Mutants of a minibinder against UPF0102 protein BN533_00655

The target was the UPF0102 protein BN533_00655 from Phascolarctobacterium.

Target sequence: MTEARQRLGKKGEDAACAYLERKGYVICRRNYRCRYGEIDIIAAKGGELSFVEVKTRRNLNFGLPRLAVTYAKQQKIRSAALFYLQQENRHQQMLSFDVIEILVEGNVARLHHLPHCF

Starting binder sequence: RVRVRLRRRKRKAKKLKGEIDYEKLKGLSPKEMFKVMEENQEEGEVYEEEFINEVDGDEDSARKNIMEASKLIPDENEDELEVEYNQ

Here is the predicted structure of the unmutated complex.
């Protein structure tokens, strides 16, 4: 169970990166960690730097509200992003905080990219 | 067999203005920096994309095909994709 969830999460992150690269993004970092939080993917396209949270799950309950990134998690991601900008000595940067949801259900797989989600 | 659909929708979003000088935020706590960022947002529209991959067969095939589907995502000029815009 725990290892199977880790493998699904890993495959979800790989798919998100491949999707982003196919859309013209350059992957800057994966699994960025600092004392303020964690960011799954940092990617760049067209002068914009995107900080991406990847959510991977098997959703067995159609009709339920989509799981959102909690406010506490949003704050951690934003704090980590600002720390990343400081480390890279970047200023005057367009930013985007994105979610990529990956849902596998039966024989259907969905990838949903929500730019500027939070 | 794999069927691939791409759906795009417009969404209202709050976007950070590109005029923020993040160098000037270095002396602030993360909470203070976040507050400055929130104060410097503007409304705009963005596109969301949903990539739907349906596979004949079992769940293991579907999981495998998520990874293979990233290789099958065509550029925006491909005629094979159904593109659906939410109005």
């Amino acid at each position: 169970m725990t290892e199977a969830r880790q493998r699904l999460g890993k495959k979800g992150e790989d798919a998100a990166c491949a999707y982003l690269e196919r859309k013209g993004y350059v992957i800057c970092r994966r699994n960025y960690r600092c004392r303020y939080g964690e960011i799954d993917i940092i990617a760049a396209k067209g002068g914009e730097l995107s900080f991406v949270e990847v959510k991977t799950r098997r959703n067995l309950n159609f009709g339920l509200p989509r799981l959102a990134v909690t406010y506490a998690k949003q704050q951690k991601i934003r704090s980590a992003a600002l720390f990343y900008l400081q480390q890279e000595n970047r200023h005057q940067q367009m930013l985007s905080f994105d979610v990529i949801e990956i849902l596998v259900e039966g024989n259907v797989a969905r990838l949903h990219h929500l730019p500027h989600c939070f | 067999r794999v069927r691939v659909r791409l759906r795009r929708r417009k969404r209202k979003a709050k976007k950070l203005k590109g005029e923020i000088d993040y160098e000037k935020l270095k002396g602030l706590s993360p909470k203070e920096m976040f507050k400055v960022m929130e104060e410097n947002q503007e409304e705009g529209e963005v596109y969301e994309e949903e990539f739907i991959n349906e596979v004949d067969g079992d769940e293991d095939s579907a999981r495998k095909n998520i990874m293979e589907a990233s290789k099958l995502i065509p550029d925006e000029n491909e005629d094979e994709l159904e593109v659906e815009y939410n109005q």

Every structure and outcome here reflects a computed prediction of the interface, and none was measured in a lab.

The first mutant, Arg8Glu + Arg11Pro, altered the binder's first strand, where Arg8 had no lasting target contact and Arg11 hydrogen-bonded to the backbone of target Pro115 and His116. It was predicted to bind far worse than the starting design, which remained the reference. No reliable bound arrangement emerged. Proline cannot supply arginine's hydrogen bonds and tends to disrupt strands, making it the likelier culprit, although neither mutation was tested alone.

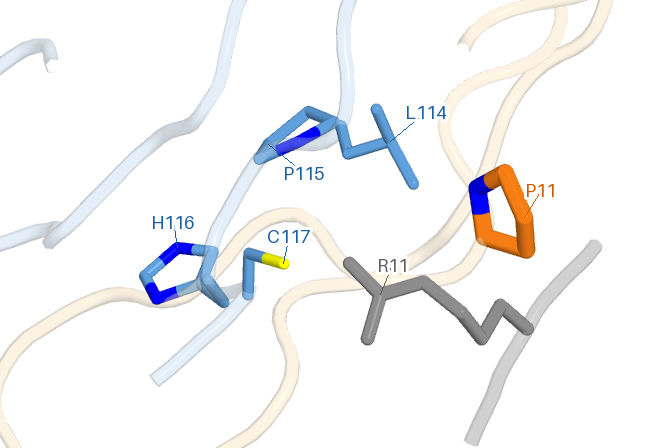
Arg11Pro overlaid on the reference pose near target Pro115 and His116, with the old side chain gray, the new one orange and target residues blue. Here and below, any dashes link polar atoms that lie close in one sampled model; the text follows the consensus of the predictions, so the two can differ.

Glu54Gln + Arg63Tyr changed a second-strand glutamate that touched target Val108 and a second-helix arginine close to the like charge of target Arg58. Predicted binding was about the same, and the pair was dropped. Gln54 kept its contact, while Tyr63 reached target Leu8, Lys11, Thr56 and Val104. Extra contacts did not guarantee a gain.

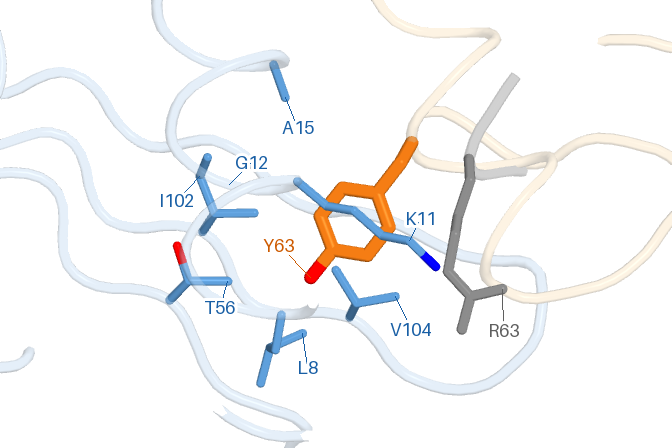
Arg63Tyr near target Leu8, Lys11, Thr56 and Val104, with the old binder overlaid on the new pose.

Asn53Met replaced a second-strand residue whose backbone paired with that of target Ala109. The mutation was computed to be neutral and was not kept. Methionine made the same backbone bond, and its long, flexible side chain apparently added nothing useful.

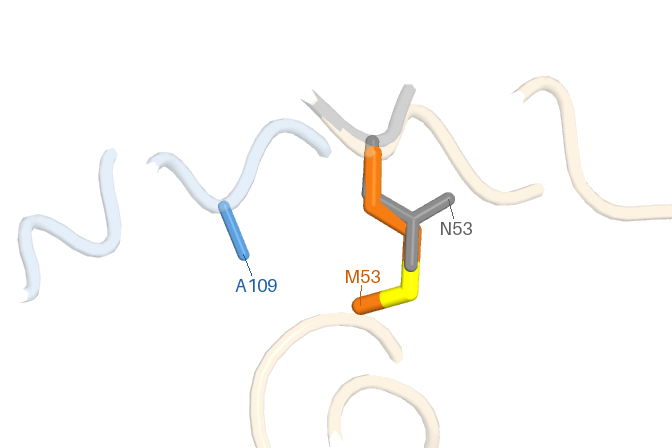
Asn53Met beside target Ala109.

In Ala62Pro + Asp75Leu, the helical alanine had rested against target Asn107, and the loop aspartate had grazed target Arg22. This mutant was expected to be a weaker binder and was discarded. Pro62 lay against target Val104, and Leu75 only brushed target Arg22 and Lys23. Proline may have strained the helix, or leucine may have been left unfavorably exposed.

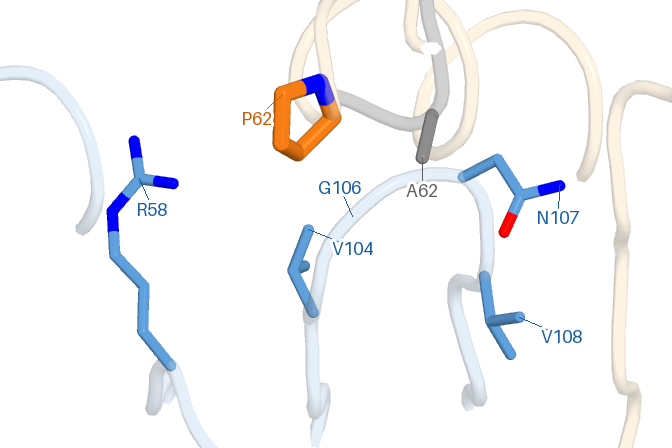
Ala62Pro near target Val104, Gly106 and Asn107.

Glu19Asp + Arg63Gln shortened a loop residue that skimmed target Gln92 and again removed the positive charge near target Arg58. By the score it was level with the reference, which stayed. Asp19 had no persistent partner, while Gln63 hydrogen-bonded to the backbone of target Leu8 and touched target Lys11 and Val104. Relieving the charge repulsion seemed to matter little.

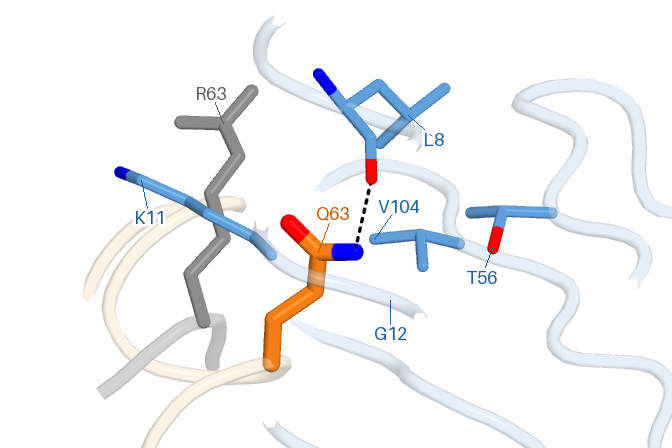
Arg63Gln near target Leu8, Lys11 and Val104, with the old binder overlaid on the new pose.

Next came Val55Thr + Ile73Tyr. Binder Val55 had bonded through its backbone to target Asn107, and Ile73, in a loop, had leaned on target Tyr19, Arg22 and Lys23. The mutant was predicted to bind about as well and was set aside. Both positions kept their backbone bonds, while Tyr73 traded contact with target Tyr19 for a hydrogen bond to target Lys23, perhaps an even exchange.

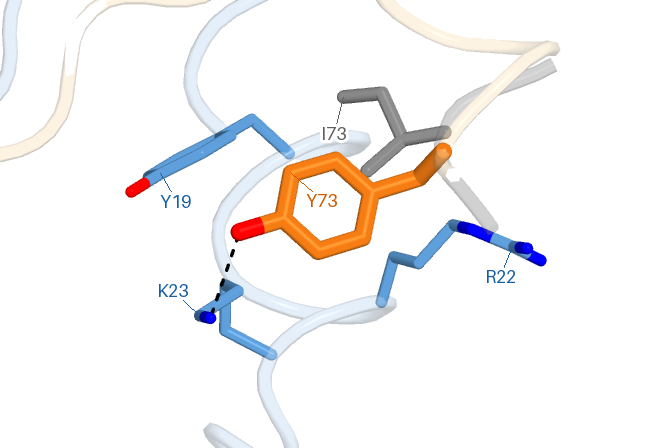
Ile73Tyr with target Tyr19, Arg22 and Lys23.

Asn53Val returned to the strand position paired with target Ala109. It was computed to be favorable and became the reference. The backbone bond persisted. Farther away, binder Glu19 gained contacts with target Gln92, Gln93 and Met94, while binder Tyr22 lost those with target Leu82 and Leu95. Valine branches at its beta carbon and favors strands more than asparagine or methionine does, so it plausibly steadied the pairing.

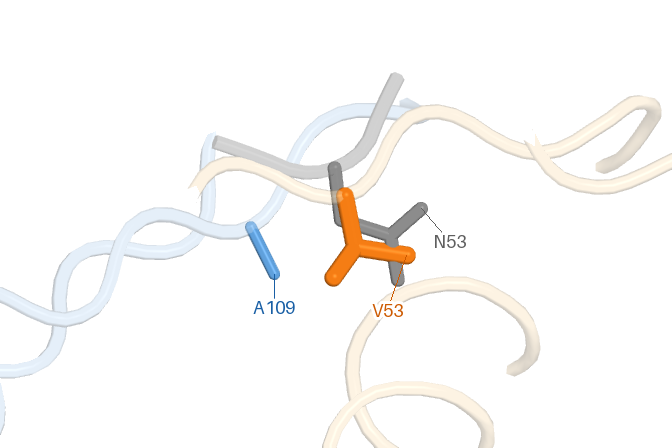
Asn53Val beside target Ala109.

Glu49Gln + Glu59Arg removed two binder acids. Glu49, on the second strand, had a hydrogen bond to target Tyr19 and a salt bridge to target Lys23, while Glu59, on the second helix, now touched target Val104 and Gly106. Expected binding hardly changed, and neither mutation was kept. Gln49 lost those polar bonds but retained its backbone pairing with target His113, and Arg59 sat near the like-charged target Arg58. The backbone pairing may have mattered more than the charges.

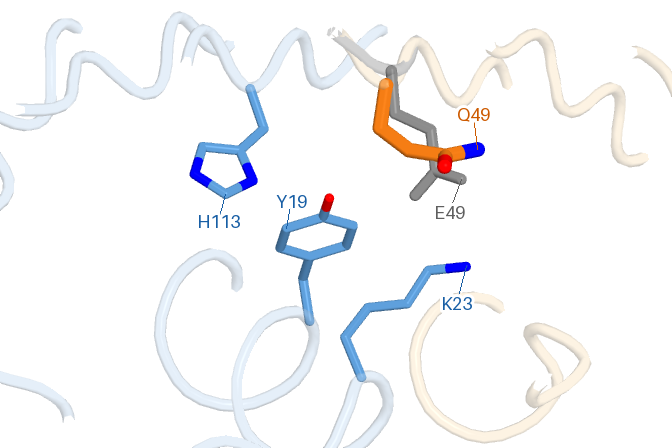
Glu49Gln with target Tyr19, Lys23 and His113.

Asp21Leu + Glu59Leu replaced a loop aspartate in faint contact with target His91 and the same glutamate beside target Val104 and Gly106. The pair was inferior by the score and was rejected. Leu21 only grazed target Gln92, Leu59 met target Gly106 and Asn107, and binder Ile20 lost its backbone bond to target Gln93. Neither leucine appeared to find a hydrophobic pocket that would repay the loss of a polar side chain.

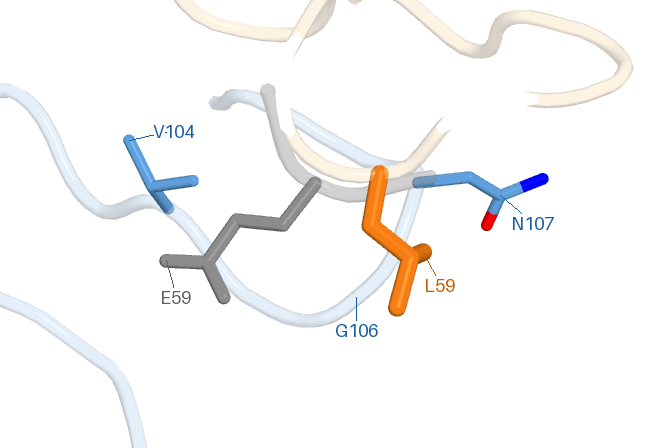
Glu59Leu near target Val104, Gly106 and Asn107.

Lys71Leu + Leu72Phe altered the end of the second helix, where the lysine's backbone bonded to target Arg22 and the leucine lightly touched that same residue. The computed effect was negligible, so the reference stood. Leu71 merely brushed the arginine and Phe72 had no stable contact, suggesting that these side chains lay at the margin of the interface.

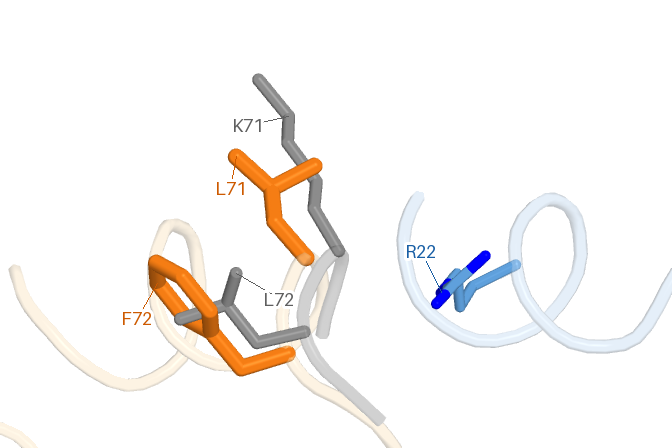
Lys71Leu + Leu72Phe near target Arg22.

In Phe51Leu + Arg63Trp, the strand phenylalanine had touched target Tyr19 and Leu111, and the arginine had lain against target Lys11 and Val104, still near target Arg58. This mutant was predicted to bind better, and both mutations were carried forward. Leu51 kept only the backbone pairing with target Leu111, while Trp63 spread across target Leu8, Lys11, Gly12, Thr56, Ile102 and Val104. The broad ring may have suited this largely nonpolar patch, but its effect was not separated from the leucine's.

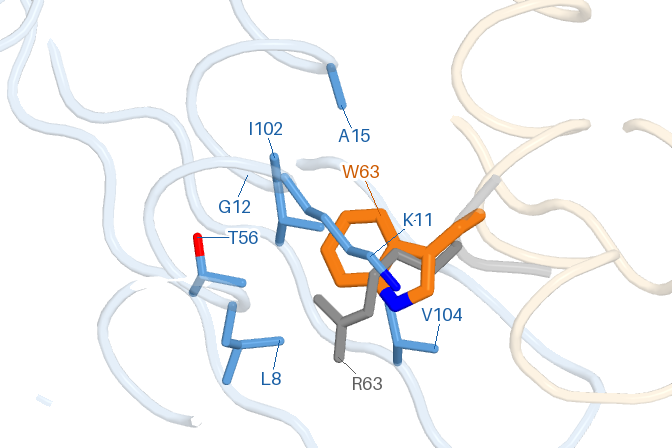
Arg63Trp among target Leu8, Lys11, Gly12, Thr56, Ile102 and Val104.

Phe34Ser + Ser70Ile changed both binder helices. Phe34, in the first, had rested on target Tyr71, Gln75 and Arg78, while Ser70, in the second, had touched target Tyr19 and bonded through its backbone to target Arg22. Superior by the score, the mutant became the reference. Ser34 hydrogen-bonded to target Arg78, and Ile70 covered target Ala15, Ala18, Tyr19 and Arg22. The small alanines probably left room for a larger hydrophobic group, though either mutation could have supplied the gain.

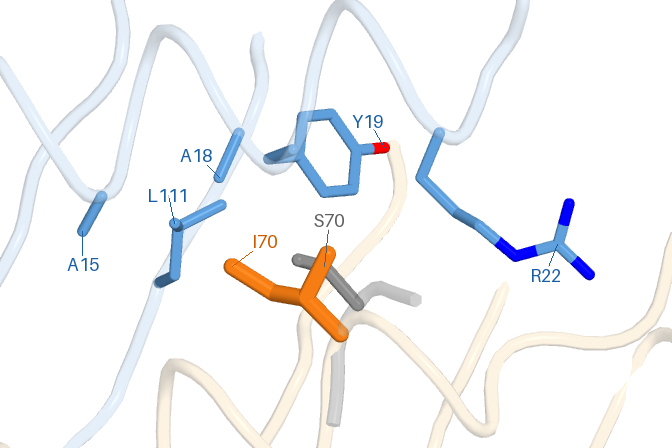
Ser70Ile among target Ala15, Ala18, Tyr19 and Arg22.

Ala62Ser + Trp63Thr replaced the alanine against target Asn107 and the tryptophan on the patch around target Leu8 and Val104. It was expected to be a comparable binder and was not adopted. Ser62 skimmed target Val104 and Ala109, and Thr63 touched only target Lys11. New hydrogen bonding from binder Ser61 to target Gly106 may have compensated, or the tryptophan may have mattered less than its contacts suggested.

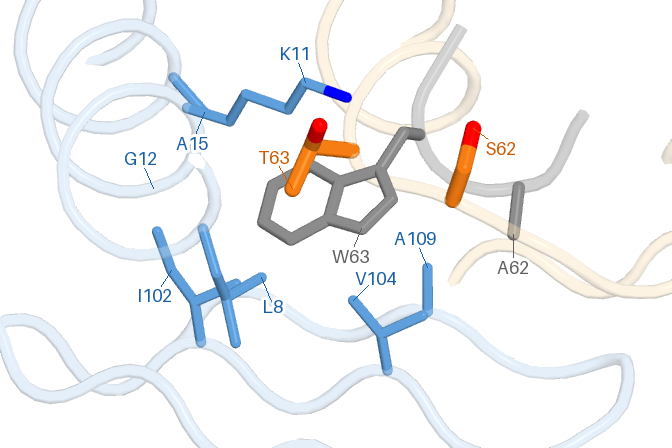
Ala62Ser + Trp63Thr near target Leu8, Lys11, Val104 and Ala109.

Met33Ile + Ile66Leu reshaped a first-helix residue lying on target Ser79 and Leu82 and a second-helix residue lying on target Ala109 and Leu111. The pair was computed to be favorable and joined the reference. Ile33 kept the same partners, Leu66 retained only target Ala109, and binder Glu19 regained a contact with target Met94. These contacts did not clearly explain the gain.

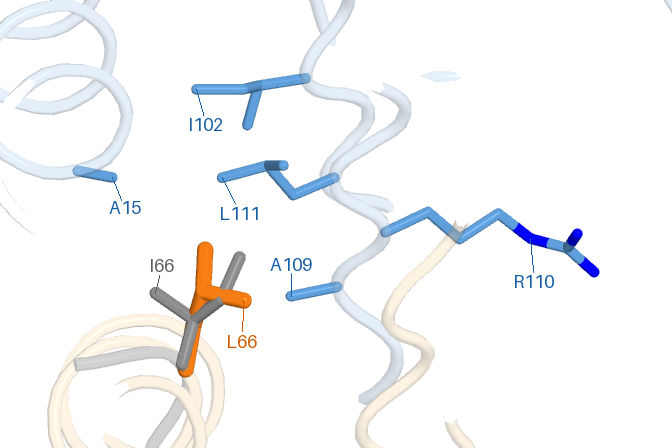
Ile66Leu near target Ala109 and Leu111.

Leu51Gln + Val53Leu changed the strand residues whose backbones paired with target Leu111 and Ala109. The mutant was expected to be a much weaker binder and was discarded. Both backbone bonds survived, so the cause probably lay in the side chains. Glutamine brought a polar group near hydrophobic target residues, and leucine lacked valine's beta branch. Either or both could have been costly.

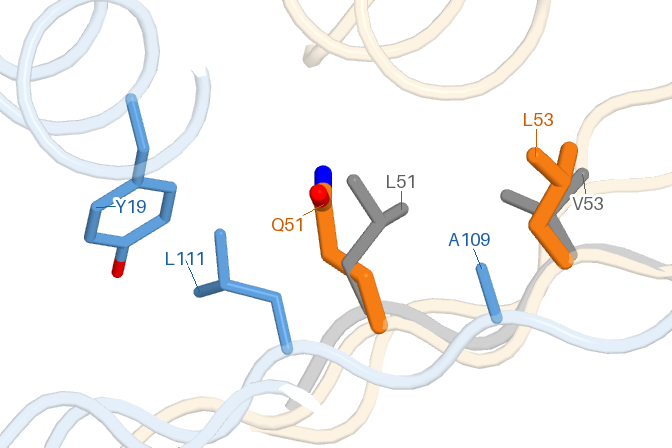
Leu51Gln + Val53Leu with target Tyr19, Ala109 and Leu111.

Val46Met lengthened a second-strand side chain that touched target His116. Predicted binding stayed much the same, and the reference was retained. Methionine met the same histidine, apparently with no benefit from its extra reach.

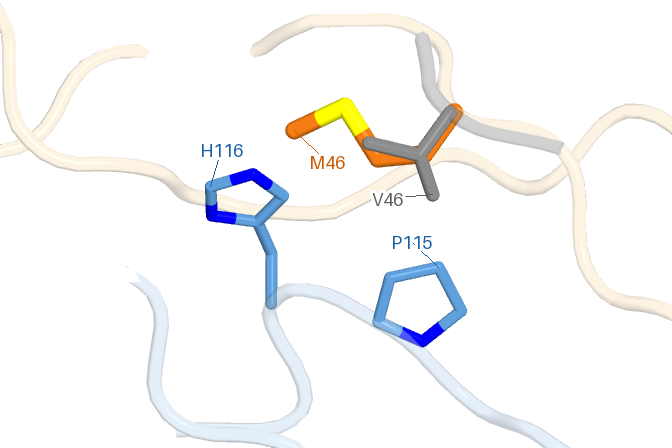
Val46Met beside target Pro115 and His116.

The best design overall carried Met33Ile + Phe34Ser + Phe51Leu + Asn53Val + Arg63Trp + Ile66Leu + Ser70Ile. It was predicted to bind far better than the start, with a confidently modelled interface.

Final binder sequence: RVRVRLRRRKRKAKKLKGEIDYEKLKGLSPKEISKVMEENQEEGEVYEEELIVEVDGDEDSAWKNLMEAIKLIPDENEDELEVEYNQ

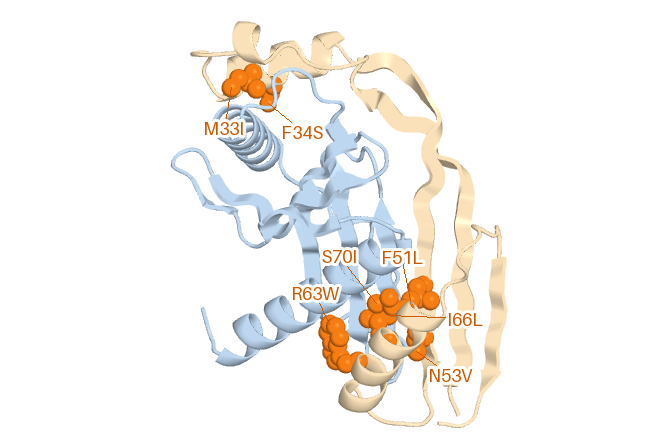
The final complex, with the target pale blue, the binder pale orange and side chains that differ from the start as orange spheres.

The predictions favored a binder whose strand residues 49, 51, 53 and 55 paired with the backbone of target His113, Leu111, Ala109 and Asn107. Strand-forming valine at 53 was the only gain traced to a single mutation, and a hydrophobic residue at 51 appeared preferable. In the binder's helices, the favored combinations placed nonpolar side chains on nonpolar surfaces: Ile70 over target Ala15 and Ala18, Leu66 on target Ala109, Ile33 on target Leu82, and Trp63 near target Leu8 and Val104, although that large ring was not clearly required. Polar Ser34 and Glu38 of the binder met target Arg78.

The predictions also favored keeping binder Arg11 within hydrogen-bonding reach of target Pro115. On the evidence of paired mutations, they disfavored proline at binder positions 11 and 62, leucine in place of the acids at 21, 59 and 75, and glutamine at 51 together with leucine at 53.